Interviewer: The target is the type-2 restriction enzyme NspV: MLVDIKVTSTKQPQSSCPFKSARQKIFGLGYSLIIFVYEKLDNSLNRTANLRMITTIFVSAERTADFQMTRGIRNILNNQGNKDDLIAFMLDKNLPVDEMEAANIADEILANPPVQGFLTISNALQWRLQYTRVIDLAGQEEGLIAIYREN

The starting minibinder is: NSPEFREFQELFAEVMIRNDGGEYSPEVRERVREVKRELREKMMRGLTPEDLREFIRQLREILNQ

This is the structural model for those sequences.
């Protein structure tokens, strides 16, 4: 099983994405995540170990897809949408693909419908993974597991 | 939720924050990469108390650089 480990704060729960593939927004990153979530405590002495660990979560690989993209695609499929509907959706959402790549992805979607993803994957100049949703839903959704949670 | 696991979490988070912030030499960054790789492998199988003590030792050494 491929997994990557991330450390993030509660204030800005995000990180850079080292891979930039349009398919990742639909099918997931290709690996699972373990996310250590901390809160920085005020420390006027600039000490190095002044952190409060809030939670550690596991996100299964299939849940790492983009929430809005997968929700939209699943909605199209649930309404008996076809390949052309999927292509139009991807282009309308400004997925960085040409029509040929969109058509190939649409074929993959029809052959293997994606599950609901729970990351937010922004289209900024450098892709960023936003973890707010998976932190909030850990323990409440399949494939989002709270390994540790501060009570 | 052992005290050792919490100490490990705090040390690991601090090392990773410093590493991501560019504070470490290439040699130390390579050591951090190795710790991260070993952690990925062992977390999937479950961390033993001995694993935790060894990670804590290694992380303290890195932080003292």
């Amino acid at each position: 099983m491929l997994v990557d480990i991330k450390v993030t704060s509660t204030k800005q729960p995000q990180s850079s994405c080292p891979f930039k593939s349009a398919r990742q927004k639909i099918f997931g990153l290709g690996y699972s995540l373990i996310i250590f979530v901390y809160e920085k405590l005020d420390n006027s002495l600039n000490r190095t170990a002044n952190l409060r660990m809030i939670t550690t979560i596991f996100v299964s690989a299939e849940r790492t897809a983009d929430f809005q993209m997968t929700r939209g695609i699943r909605n199209i499929l649930n309404n008996q949408g076809n390949k052309d509907d999927l292509i139009a959706f991807m282009l309308d959402k400004n997925l960085p693909v040409d029509e040929m790549e969109a058509a190939n992805i649409a074929d993959e979607i029809l052959a293997n419908p994606p599950v609901q993803g729970f990351l937010t994957i922004s289209n900024a100049l450098q892709w960023r993974l936003q973890y707010t949703r998976v932190i909030d839903l850990a323990g409440q959704e399949e494939g989002l597991i709270a390994i540790y949670r501060e009570n | 939720n052992s005290p050792e696991f919490r100490e490990f979490q705090e040390l690991f988070a601090e090392v990773m924050i410093r590493n991501d912030g560019g504070e470490y030499s290439p040699e130390v960054r390579e050591r951090v990469r190795e710790v991260k790789r070993e952690l990925r492998e062992k977390m999937m199988r479950g961390l033993t108390p001995e694993d935790l003590r060894e990670f804590i030792r290694q992380l303290r050494e890195i932080l003292n650089q």

Designer: All structures and binding effects here are computed predictions, not experimental measurements.

Interviewer: What do K36I and R40H do in the binder's second helix?

Designer: They give a large predicted loss, so the start remains the reference. Binder Lys36 forms a salt bridge with target Asp4 and a hydrogen bond to the backbone of Ile5, while binder Arg40 lies against target Val3 and Ile5. Isoleucine's side chain can make neither polar bond, which may matter, but the variant has no reliable docked structure to inspect.

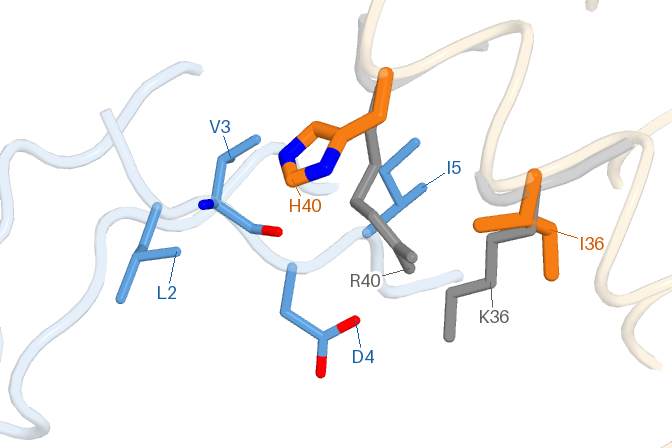
K36I and R40H are overlaid on the earlier pose near target Val3, Asp4 and Ile5, with old side chains gray, new ones orange and target residues blue. These views use one predicted model apiece and draw its polar contacts as dashes; the discussion ignores those that don't recur across predictions.

Interviewer: And Q9M with E10Q, in the first helix?

Designer: That is a large predicted gain, and it becomes the reference. Met9 gives up glutamine's hydrogen bond to target Thr56 but keeps its place against Phe36, Met53 and Tyr148, a largely nonpolar patch that plausibly suits methionine. Glu10 only grazes the target, whereas Gln10 hydrogen-bonds to the backbone of target Thr48 and Leu51. Either mutation could be responsible.

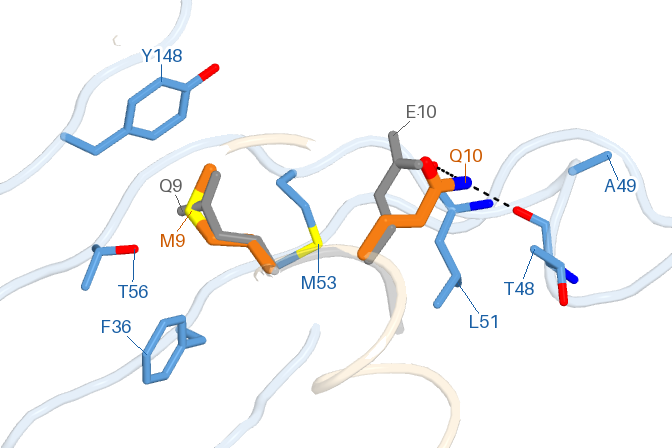
Q9M and E10Q are shown with target Phe36, Thr48, Leu51, Met53, Thr56 and Tyr148.

Interviewer: How does the combination of F8M, I17M, E23R and R40Y fare?

Designer: It is predicted to be very harmful, and the reference stays. In the reference, Phe8 touches target Phe36, Ile17 meets target Tyr38 and Leu51, and the loop residue Glu23 pairs with target Arg47. Arg23 could repel that partner, and Tyr40 may be too bulky beside target Val3 and Ile5. With no dependable model of the complex, these remain guesses.

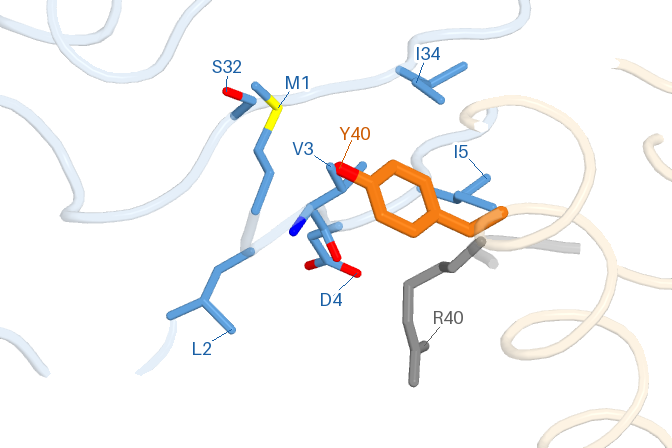
R40Y is overlaid on the earlier pose beside target Val3, Asp4, Ile5 and Ile34.

Interviewer: What about I17L and V32A?

Designer: The predicted loss is large, so the pair is dropped, and again the binder cannot be placed with confidence. Leucine keeps the nonpolar character of Ile17 beside target Tyr38 and Leu51, and binder Val32 has no consistent contact with the target. Shrinking it might loosen the binder's own fold, but the contacts don't explain the result.

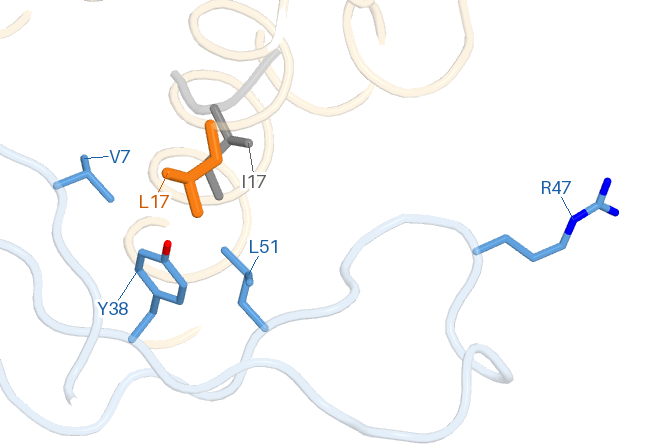
I17L is shown with target Val7, Tyr38, Arg47 and Leu51.

Interviewer: Suppose I17L comes with F8M and A13V instead.

Designer: Those three are predicted to be helpful, and they make the new reference. Ala13 reaches only target Met53, while the larger Val13 also meets Val7, Phe36 and Tyr38, probably filling spare nonpolar space. Leu17 keeps isoleucine's partners, so leucine can be accommodated here. The gain comes even though Met8 withdraws from target Phe36 and binder Gln10 trades its backbone hydrogen bonds for contact with target Met53.

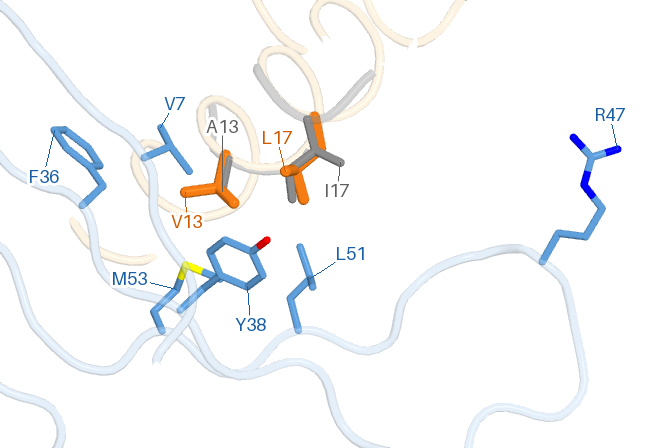
A13V and I17L are shown among target Val7, Phe36, Tyr38, Leu51 and Met53.

Interviewer: What follows from M16Q and G21A?

Designer: Another predicted gain, and both carry forward. Gln16 rests against target Val7 just as methionine does, and neither glycine nor alanine at position 21 engages the target. The contacts offer no explanation, although alanine generally steadies a helix better than glycine.

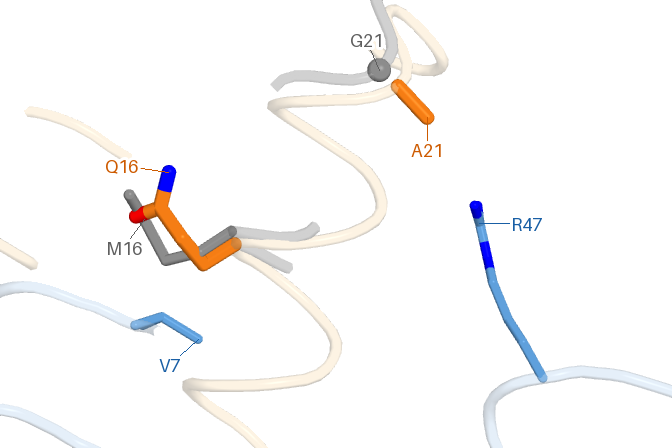
M16Q and G21A are shown with target Val7 and Arg47.

Interviewer: Back in the second helix, how do K36R and R40N compare with the reference?

Designer: They are predicted to be strongly harmful and are not kept. Arg36 retains the hydrogen bond to the backbone of target Ile5 and adds a salt bridge to Asp4. But Arg40 in this reference already pairs with Asp4 and touches Val3 and Ile5, while the short Asn40 reaches only Ile5. Elsewhere, binder Arg6 separates from target Glu150 and binder Met43 from target Phe36. Lost reach at position 40 is one plausible cause.

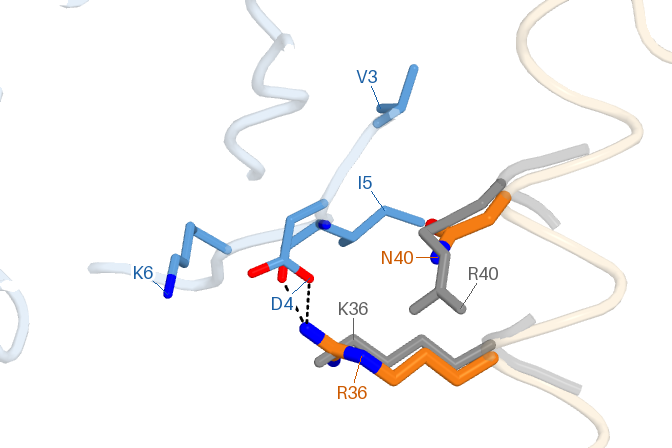
K36R and R40N are shown beside target Val3, Asp4, Ile5 and Lys6.

Interviewer: What happens with F5M, M9Q, V13A and M44R?

Designer: The result is a large predicted loss with no trustworthy pose, so the reference holds. Positions 9 and 13 revert to their starting residues, undoing mutations from two earlier gains. In the reference, Phe5 lies against target Thr56 and Tyr148, and Met44 against target Met1, Val3 and Phe58, an unpromising setting for charged arginine. Weaker nonpolar packing at several sites may add up.

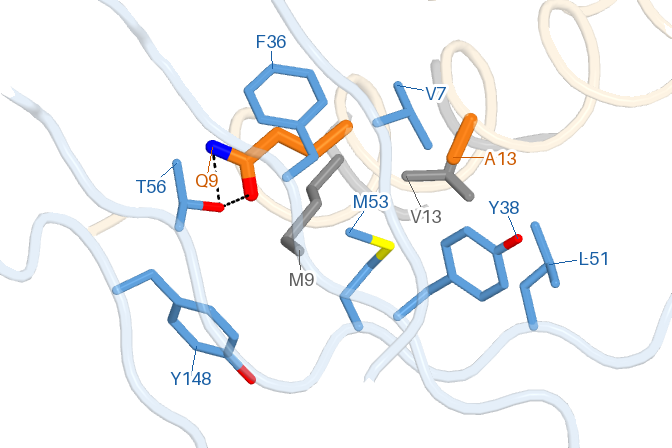
M9Q and V13A are shown with target Val7, Phe36, Tyr38, Met53 and Tyr148.

Interviewer: And R6Y, M9H and L39I?

Designer: These are rejected, as the predicted loss is large. Tyr6 leaves arginine's partners, target Tyr148 and Glu150, and hydrogen-bonds to the backbone of Met53. His9 bonds to target Thr56 but loses Tyr148. Ile39 only brushes target Ile5 and Phe36, which leucine contacts well. The new hydrogen bonds apparently don't make up for what is surrendered.

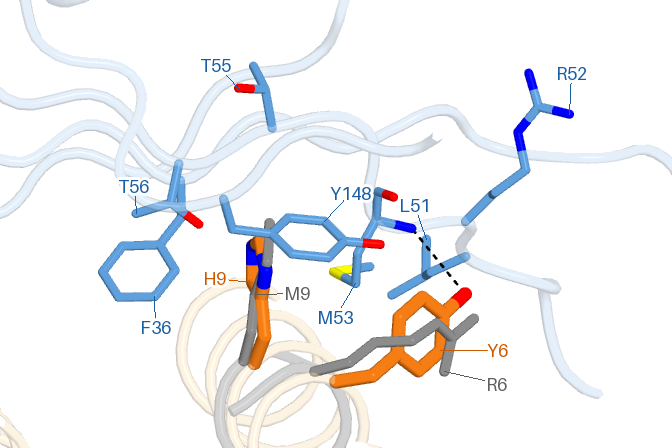
R6Y and M9H are shown near target Phe36, Met53, Thr56 and Tyr148.

Interviewer: How about M9E, V13A, Q16M and M44R together?

Designer: That design is predicted to be very harmful, leaving the reference unchanged. Glu9 also exchanges target Tyr148 for a hydrogen bond to Thr56, and it brings a charge beside Phe36 and Met53. Ala13 keeps only target Met53, Met16 drifts off target Val7, and Arg44 hardly reaches target Met1 while losing Val3 and Phe58. Packing thins along both helices, which probably explains the loss.

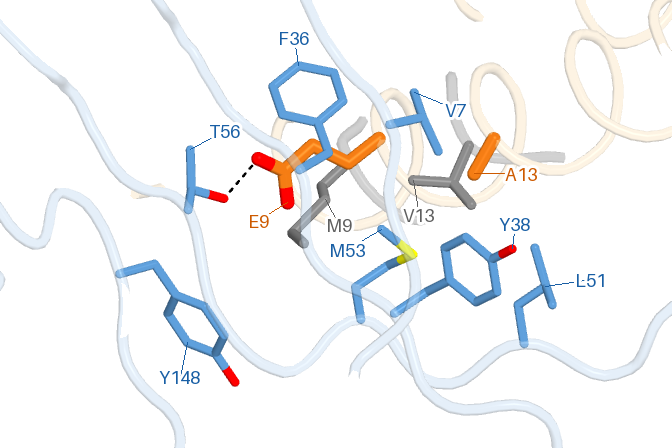
M9E and V13A are shown with target Val7, Phe36, Tyr38, Met53, Thr56 and Tyr148.

Interviewer: What is the effect of E4L, Q10K, N19A and R40Q?

Designer: A predicted gain, and this becomes the reference. Gln40 gives up the salt bridge to target Asp4 but still lies along Val3, Asp4 and Ile5, and now hydrogen-bonds to the backbone of Val3 and Ile5. Its amide seems well suited to the exposed edge of that strand. Lys10 keeps the contact with target Met53, and binder positions 4 and 19 stay off the interface. Gln40 offers the clearest explanation, though it isn't tested alone.

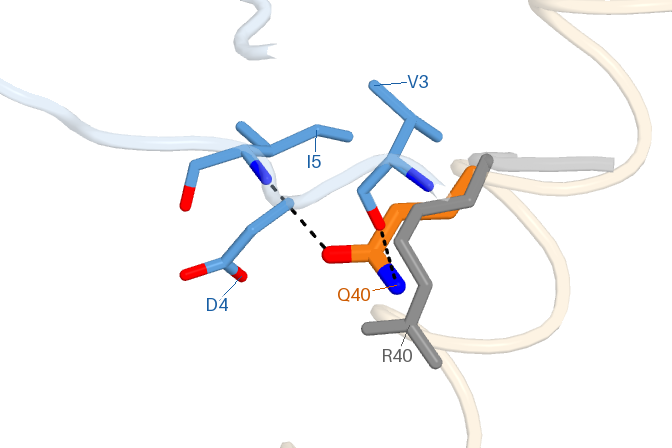
R40Q is shown beside target Val3, Asp4 and Ile5.

Interviewer: Where do R6H, M9L and K10N lead?

Designer: To a large predicted loss and an uncertain binding pose, so none is retained. Reference Arg6 touches target Met53, hydrogen-bonds to Tyr148 and pairs with Glu150, and Lys10 also touches Met53. Both replacements are shorter. Leu9 is still nonpolar, but its branch may fit among target Phe36, Met53 and Tyr148 less easily than flexible methionine. The individual effects can't be separated.

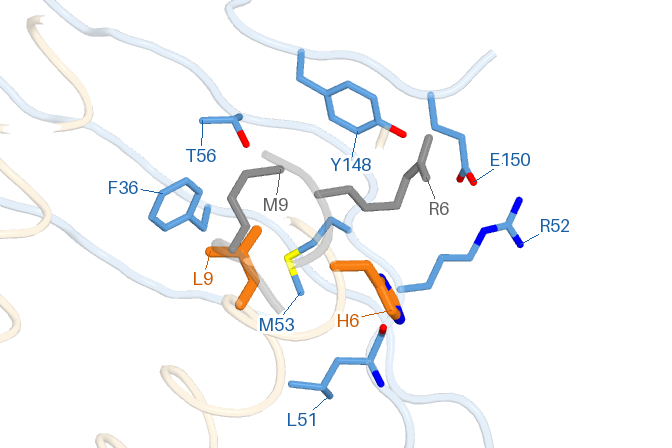
R6H and M9L are shown with target Phe36, Met53, Tyr148 and Glu150.

Interviewer: What do K10F and E23R do?

Designer: They are predicted to be harmless but no real improvement, so the reference stays. Phe10 takes over lysine's contact with target Met53. Arg23 loses the salt bridge to target Arg47, while binder Arg18 also moves away from that like charge. These changes may offset each other, or the salt bridge may matter little.

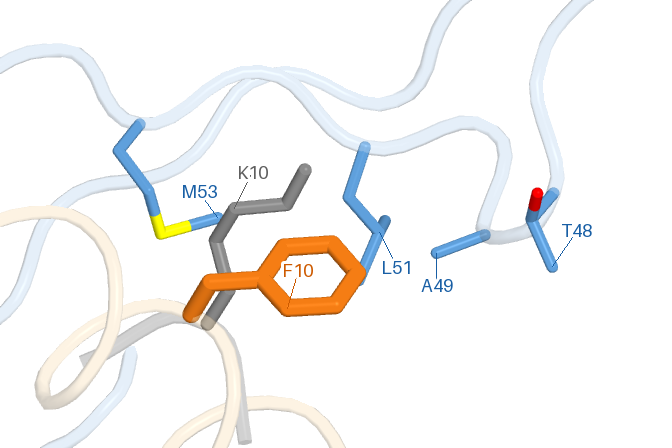
K10F is shown near target Thr48, Ala49, Leu51 and Met53.

Interviewer: And N1D, R6N and E23Y?

Designer: The prediction is essentially neutral, and they aren't adopted. Binder position 1 stays clear of the target. Asn6 keeps the hydrogen bond to target Tyr148 but loses arginine's packing and its salt bridge with Glu150, and Tyr23 lets go of target Arg47. Neither salt bridge therefore looks essential, nor does a long side chain at position 6.

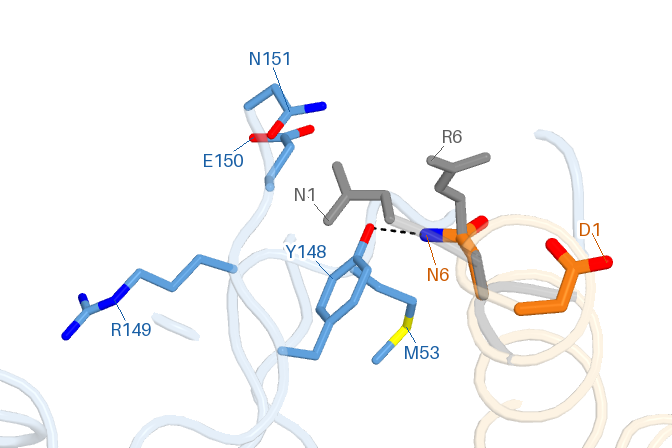
N1D and R6N are shown with target Met53, Tyr148, Arg149 and Glu150.

Interviewer: How does R6M with M9W turn out?

Designer: It is predicted to be strongly harmful, so the reference stands. Met6 still touches target Met53 and Tyr148 but makes no polar bonds. Trp9 adds target Val37, Tyr38 and a hydrogen bond to Thr56, yet loses Tyr148. Meanwhile binder Val13 parts from target Met53, and binder Leu39 from target Phe36. The big ring may be displacing its neighbors, though the lost hydrogen bond at position 6 could also count.

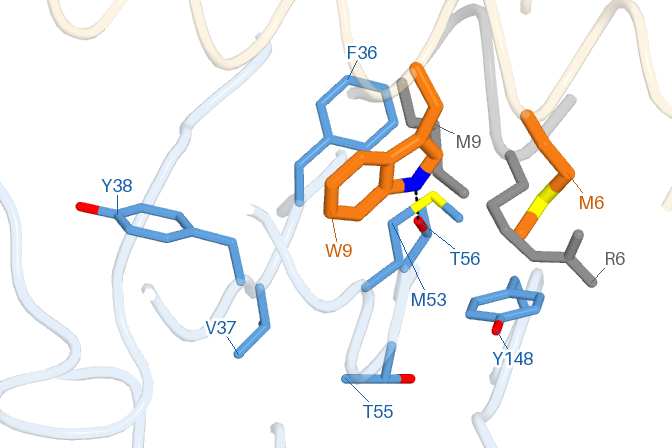
R6M and M9W are shown among target Phe36, Val37, Tyr38, Met53, Thr56 and Tyr148.

Interviewer: What about R6Q, F12L, R18Y and E23S?

Designer: They bring a large predicted loss and are discarded. Phe12 spans target Ile5, Val7 and Phe36, but Leu12 reaches only Phe36, and binder Lys36 loses its bonds to target Asp4 and Ile5. Gln6 merely rests against target Tyr148, while Tyr18 and Ser23 largely abandon target Arg47. Since other substitutions at 6 and 23 are tolerated, I suspect F12L, without being able to isolate it.

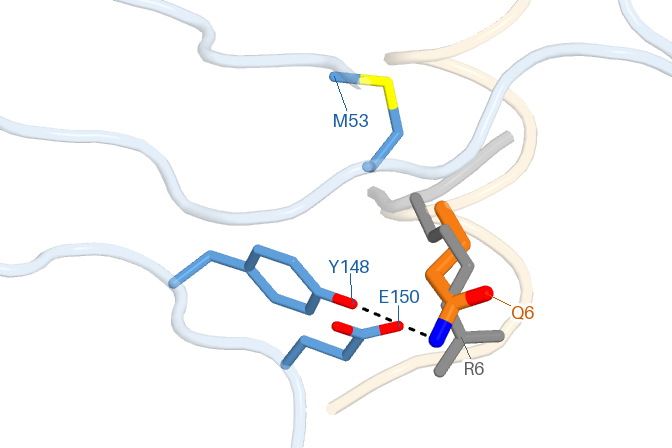
R6Q is shown with target Met53, Tyr148 and Glu150.

Interviewer: Which design is best overall?

Designer: The one combining E4L, F8M, Q9M, E10K, A13V, M16Q, I17L, N19A, G21A and R40Q. It is a large predicted gain over the start, with a confidently modelled interface.

Its sequence is: NSPLFREMMKLFVEVQLRADAGEYSPEVRERVREVKRELQEKMMRGLTPEDLREFIRQLREILNQ

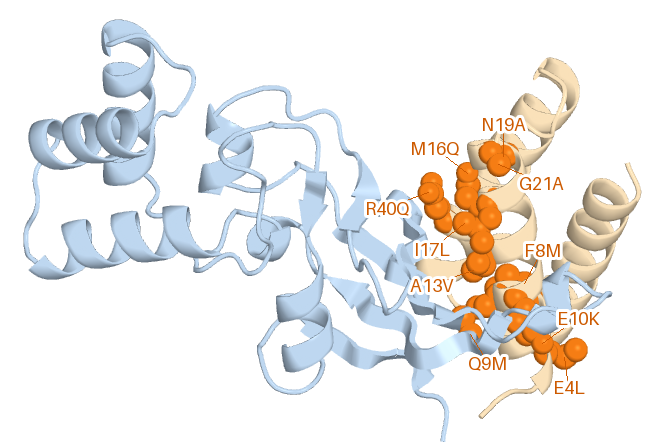
The whole final complex is shown with the target pale blue, the binder pale orange and side chains that differ from the start as orange spheres.

Interviewer: So what does this target want from a binder?

Designer: The predictions favor well-fitted nonpolar side chains over the target strands around Phe36. In the binder's first helix, that means Met9 against target Phe36, Met53 and Tyr148, Phe12 across Ile5, Val7 and Phe36, and Val13 between Val7, Tyr38 and Met53, flanked by binder Phe5 and Leu17. In the second helix, binder Leu39, Met43 and Met44 extend that cover.

They also favor hydrogen bonds from binder Lys36 and Gln40 to the backbone of the target strand carrying Val3 and Ile5, and one from binder position 6 to target Tyr148. Salt bridges to target Arg47 and Glu150 look optional, and binder positions 10 and 23 tolerate variety.

The models argue against shrinking binder residues 12 or 13, putting a charge at 44, or using asparagine or an aromatic ring at 40. Polar, branched and bulky replacements for Met9 all appear in predicted losses, even when they hydrogen-bond to target Thr56. Because every design changes several residues, these preferences are inferences from combinations.